Interviewer: The target is an AB hydrolase-1 domain-containing protein from an uncultured Caudovirales phage.

Target sequence: MLLVYIHGASATSESFNYIRQHFTEYENIVINYDSRNGFEKNLADMRYQLNKYHSIFFICHSLGGIYALHLADELKDKVIGAVTLSTPYGGAEVADVAKYFLPYSRLLKDIGPSSWAMRHAASIHIPHKWINIVTTKGSSPWVPQPNDGVVTIASQKTRADIMELIELDYNHYEIVLSDQVVGIIRDRILSSP

Starting minibinder: MTRREELEEFLDAVRAQYERLREEEERRNRGRPNPAMRSQIEFYAELIFELEQELAKVKKEEQ

Designer: Every structure and binding effect here is computed rather than measured.

Interviewer: The first step is F43K, in the binder's second helix, where the phenylalanine rests against target S10 and L107. Tell me whether predicted binding gets better or worse.

Designer: Worse, and the lysine variant has no reliable modelled position on the target. Putting a charge beside a leucine, in place of a hydrophobic ring, is probably costly. We keep F43.

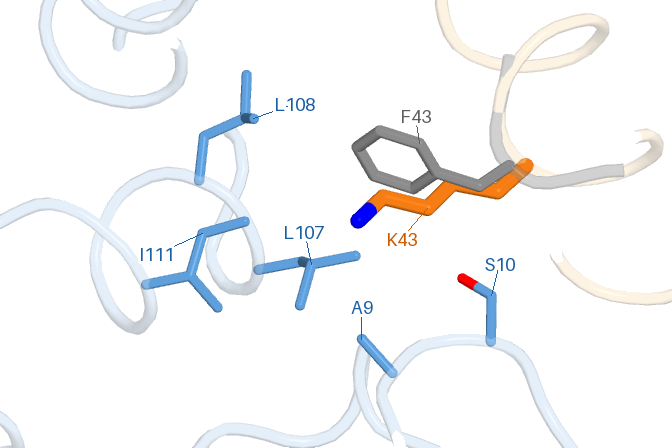
F43K near target S10, L107, L108 and I111, with the old side chain gray, the new one orange and target residues blue. Each close-up shows one of several predicted models, with close polar atoms joined by dashes; the text counts only contacts that most of the models share.

Interviewer: In the same helix, S39 sits against target A11. How does binding shift, if at all, with S39G?

Designer: It shifts sharply upward in the prediction. Glycine only grazes target A9, S10 and A11, while binder F10 gains contact with target W142. Removing the side chain may let the helix settle more comfortably against this loop. This becomes the working design.

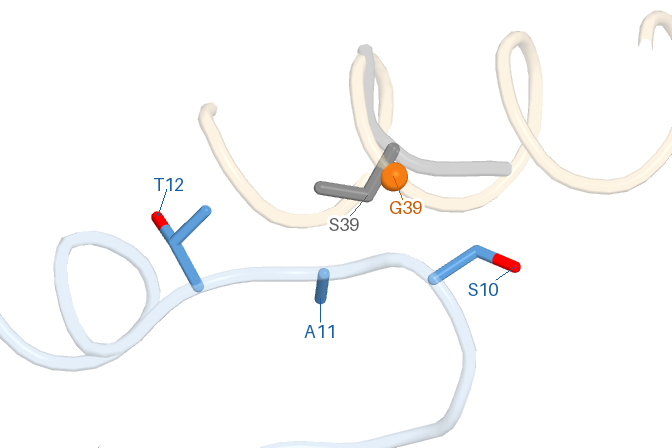
S39G beside target S10, A11 and T12.

Interviewer: Q17, in the first helix, leans on target W142. I wonder whether Q17T makes a weaker binder.

Designer: Yes, a much weaker one is predicted. Threonine still touches W142, but binder L47 loses target L108, and binder E50 loses its hydrogen bond to target S105. The shorter, branched side chain may alter how this version of the binder sits. Q17 stays.

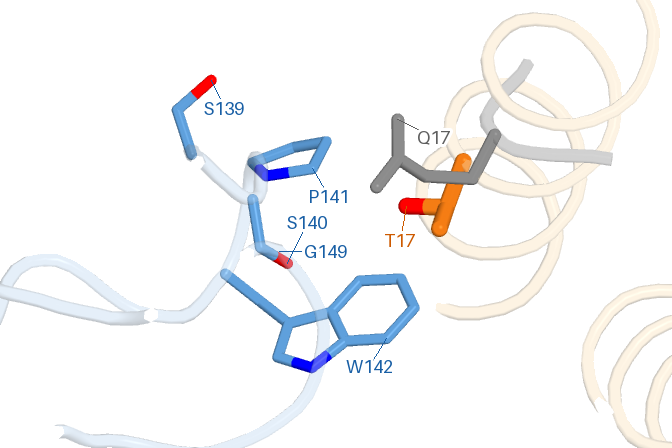
Q17T near target S140, P141 and W142.

Interviewer: A36, early in the second helix, nestles against target Y173 and V176. Is A36E better or worse?

Designer: Far worse, as modelled. Glutamate keeps those neighbours and adds hydrogen bonds to target S15, H61 and the G8 backbone. However, the binder loses the contact between its F10 and target W142, along with hydrogen bonds from its R3 and E46. The new bonds probably cannot repay the cost of burying a larger, charged group. We retain alanine.

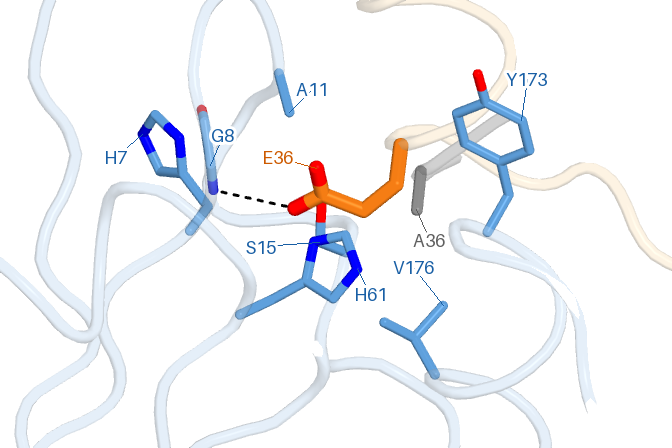
A36E among target G8, S15, H61, Y173 and V176.

Interviewer: Binder F10 lies against target V97, A98, F101 and W142, and binder E54 against target L102. Which way does binding move with F10E and E54K together?

Designer: Steeply downward in the prediction, with no dependable bound arrangement. I suspect the charge facing F10's hydrophobic patch, but the pair doesn't separate the two effects. Neither is kept.

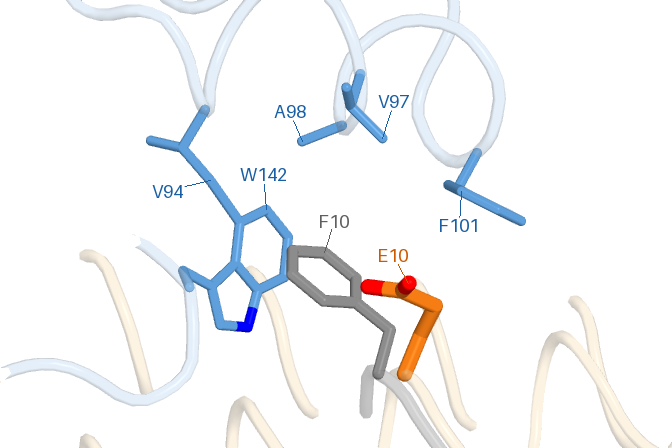
F10E facing target V97, A98, F101 and W142.

Interviewer: L21, in the first helix, touches target Y173. Does L21F weaken binding?

Designer: Yes, the predicted drop is large. The ring reaches target V150 as well as Y173, but binder R3, E24 and E46 lose hydrogen bonds to the target, and binder R28 ends up near the like charge of target K137. In this setting, the extra bulk may nudge the binder out of place. Leucine stays.

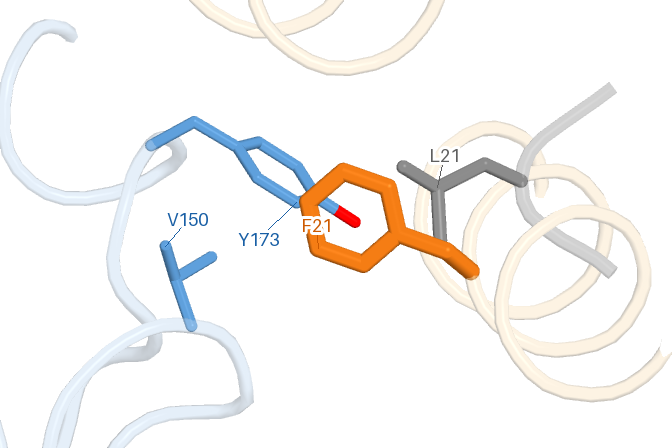
L21F beside target V150 and Y173.

Interviewer: Binder E6 hydrogen-bonds to target Y100 and touches F101, while binder Q40 meets target V150. Tell me whether E6K with Q40I beats the working design.

Designer: It does, by prediction. K6 keeps the F101 contact without the hydrogen bond, and I40 fits against target V150, H172 and Y173. Binder L51 also gains F101. Isoleucine plausibly suits that largely nonpolar spot better than an amide, though either mutation could be responsible. Both carry forward.

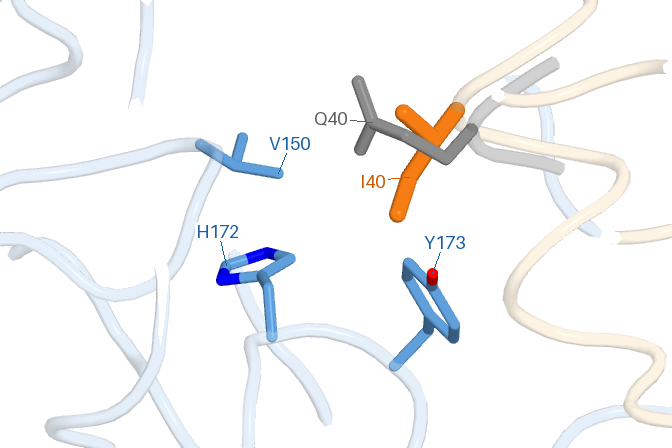
Q40I against target V150, H172 and Y173.

Interviewer: How does binding shift with F10Y, at the ring touching target V97, A98, F101 and W142?

Designer: Downward, in the model. Tyrosine holds the first three but loses W142, and binder L51 loses target F101. This hydrophobic patch seems to dislike even an added hydroxyl, which fits the glutamate result. We keep phenylalanine.

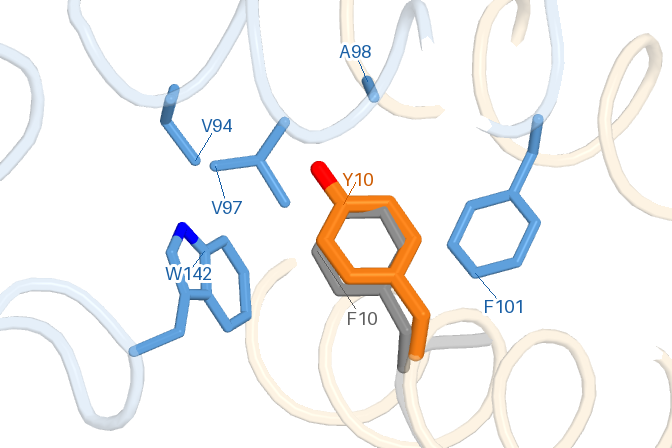
F10Y near target V97, A98, F101 and W142.

Interviewer: Binder R3 lies along target Y100 and F101, hydrogen-bonding to the F101 backbone, and binder M37 touches target Y173. Do R3Y and M37L make a weaker binder?

Designer: Not weaker; the prediction is stronger, in fact. Y3 keeps both aromatic neighbours without the hydrogen bond, and L37 stays against Y173. Binder A36 gains contact with Y173, while binder L21 and E24 loosen from it. Nonpolar surfaces may simply match those rings well, but I can't divide the credit. Both join the working design.

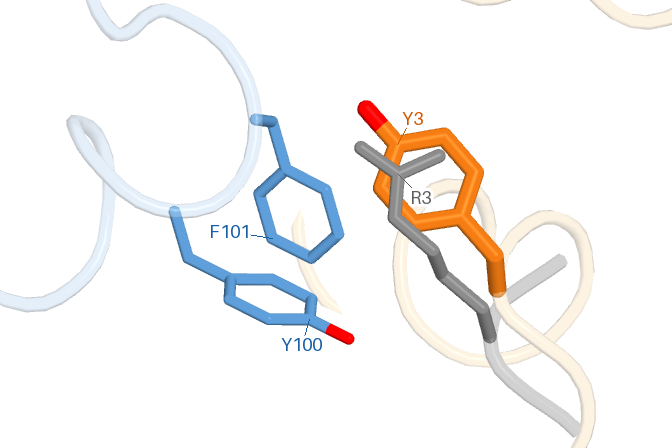
R3Y alongside target Y100 and F101.

Interviewer: Binder L21 now only brushes target Y173. Is L21Y better or worse?

Designer: Much worse, by prediction. Tyrosine contacts target G149, while binder N34 and A36 lose their packing with Y173 and binder R32 loses target Y18. The large, polar-tipped ring may displace the neighbouring loop and the start of the second helix. We leave it out.

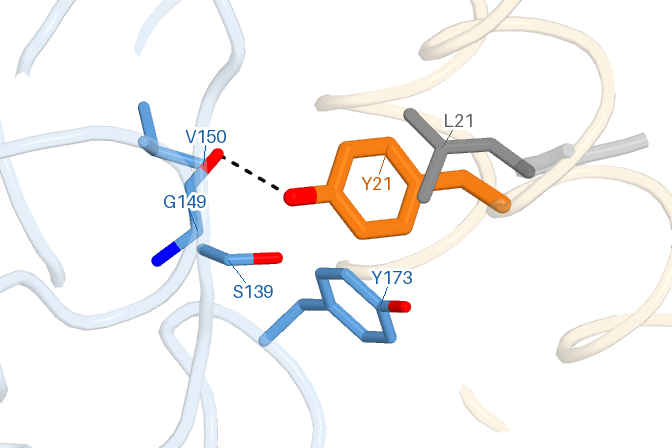
L21Y near target G149, V150 and Y173.

Interviewer: P35 opens the binder's second helix and touches target E14. Does P35S shift binding?

Designer: It shows no real shift in the model. Serine touches E14 too, and both residues are comfortable at the start of a helix, so proline's ring seems dispensable. With no gain, P35 remains.

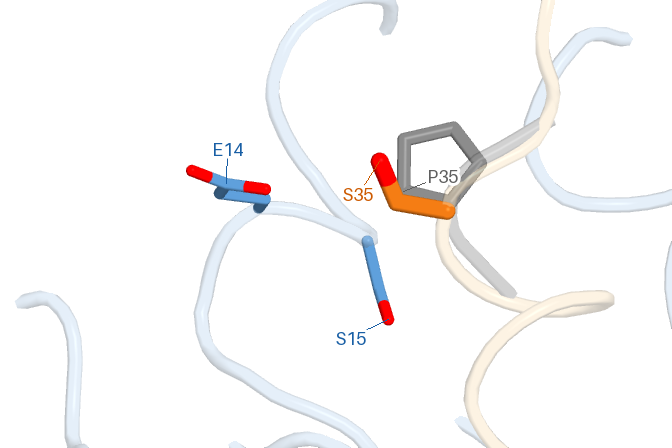
P35S beside target E14 and S15.

Interviewer: E9, in the first helix, has no lasting contact with the target. I wonder whether E9R weakens binding.

Designer: Not weaker, just about equivalent in the prediction. Arginine finds no steady partner either, which probably explains why reversing the charge matters so little. E9 stays.

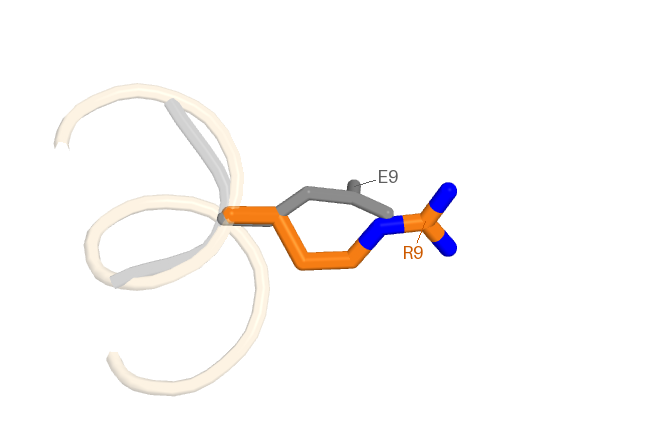
E9R, with no target residue close enough to draw.

Interviewer: Binder L21 skims target Y173, while binder R28 rests on it and forms a salt bridge with target E174. Is L21F with R28Q better or worse?

Designer: Neither; predicted binding looks about equal. F21 settles against Y173, while Q28 hardly reaches it and the salt bridge disappears. Gains and losses may cancel. Phenylalanine's earlier penalty isn't evident, but both the surrounding design and the accompanying mutation differ. The working design is unchanged.

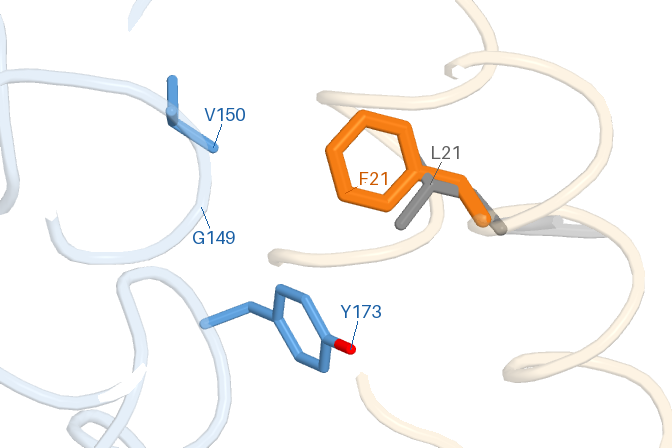
L21F near target G149, V150 and Y173.

Interviewer: Binder Q17 contacts target P141 and W142, and binder E24 just grazes target Y173. How does binding shift with Q17T and E24D?

Designer: It stays roughly level in the model. T17 hydrogen-bonds to target S140 and W142, and D24 to Y173, but binder A36, I40 and F43 lose contacts with target Y173, H172 and V94, respectively. Those trades may balance. I can't say whether D24 or the intervening mutations make threonine tolerable now. Neither is adopted.

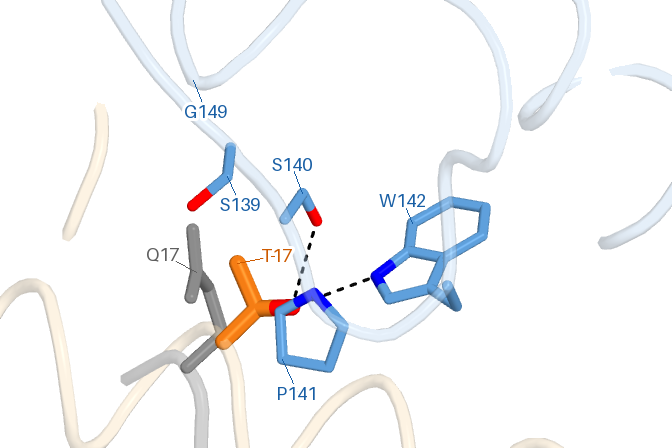
Q17T near target S140, P141 and W142.

Interviewer: Binder A13 touches target W142, and binder L21 sits at the fringe of target Y173. Does A13G with L21F make a weaker binder?

Designer: No, the prediction is about the same. Glycine nearly loses W142, while F21 makes fuller contact with Y173. Phenylalanine is again tolerated in a pair, suggesting that its effect depends on context, though the contacts don't settle why. We keep neither.

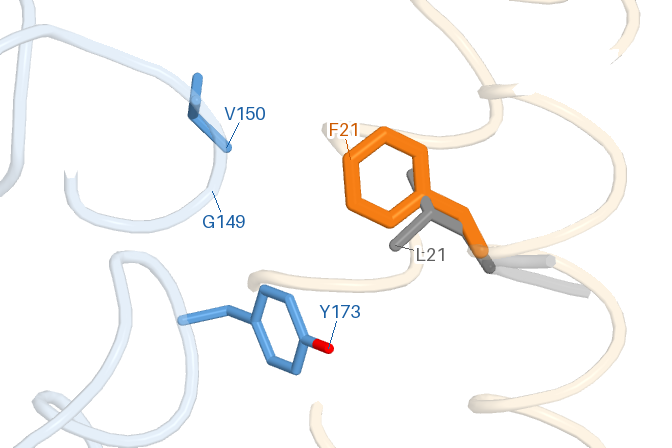
L21F beside target G149, V150 and Y173.

Interviewer: Which design comes out best overall?

Designer: The one carrying R3Y, E6K, M37L, S39G and Q40I. It is predicted to bind far better than the start, with a confidently modelled interface.

Final sequence: MTYREKLEEFLDAVRAQYERLREEEERRNRGRPNPALRGIIEFYAELIFELEQELAKVKKEEQ

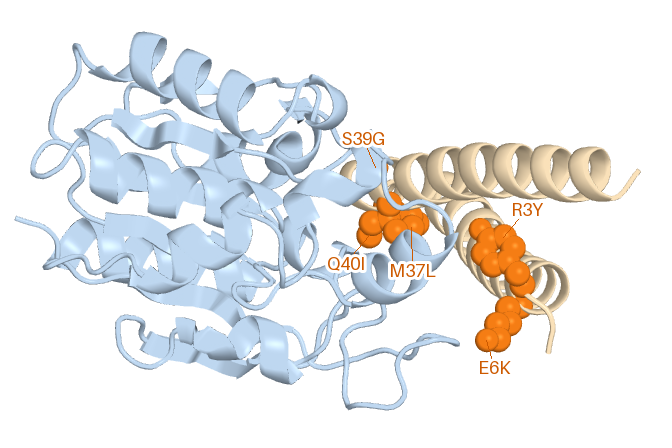
The whole final complex, with the target pale blue, the binder pale orange and side chains that differ from the start as orange spheres.

Interviewer: What does this target want from a binder?

Designer: The predictions favor hydrophobic coverage with small residues where space looks tight. Binder F10 covers target V97, A98, F101 and W142, and binder F43 covers target V94, L107 and I111. Binder Y3, L7 and L51 surround target F101, while binder L37 and I40 meet target Y173, although Y3, L37 and I40 are each supported only as part of a pair. Position 39 favors glycine, the clearest single gain, and position 36 favors alanine over glutamate.

Around that core, the modelled salt bridges join binder R28 to target E174 and binder E46 to target R36. Binder positions 9 and 35 tolerate the substitutions tried. Glutamine at 17 and leucine at 21 are the safer choices, since their replacements at best break even. The predictions argue against charge at 36 or 43, and probably at 10, and against tyrosine at 10 or 21. Extra contacts at one position are no guarantee of better predicted binding when the rest of the interface loosens.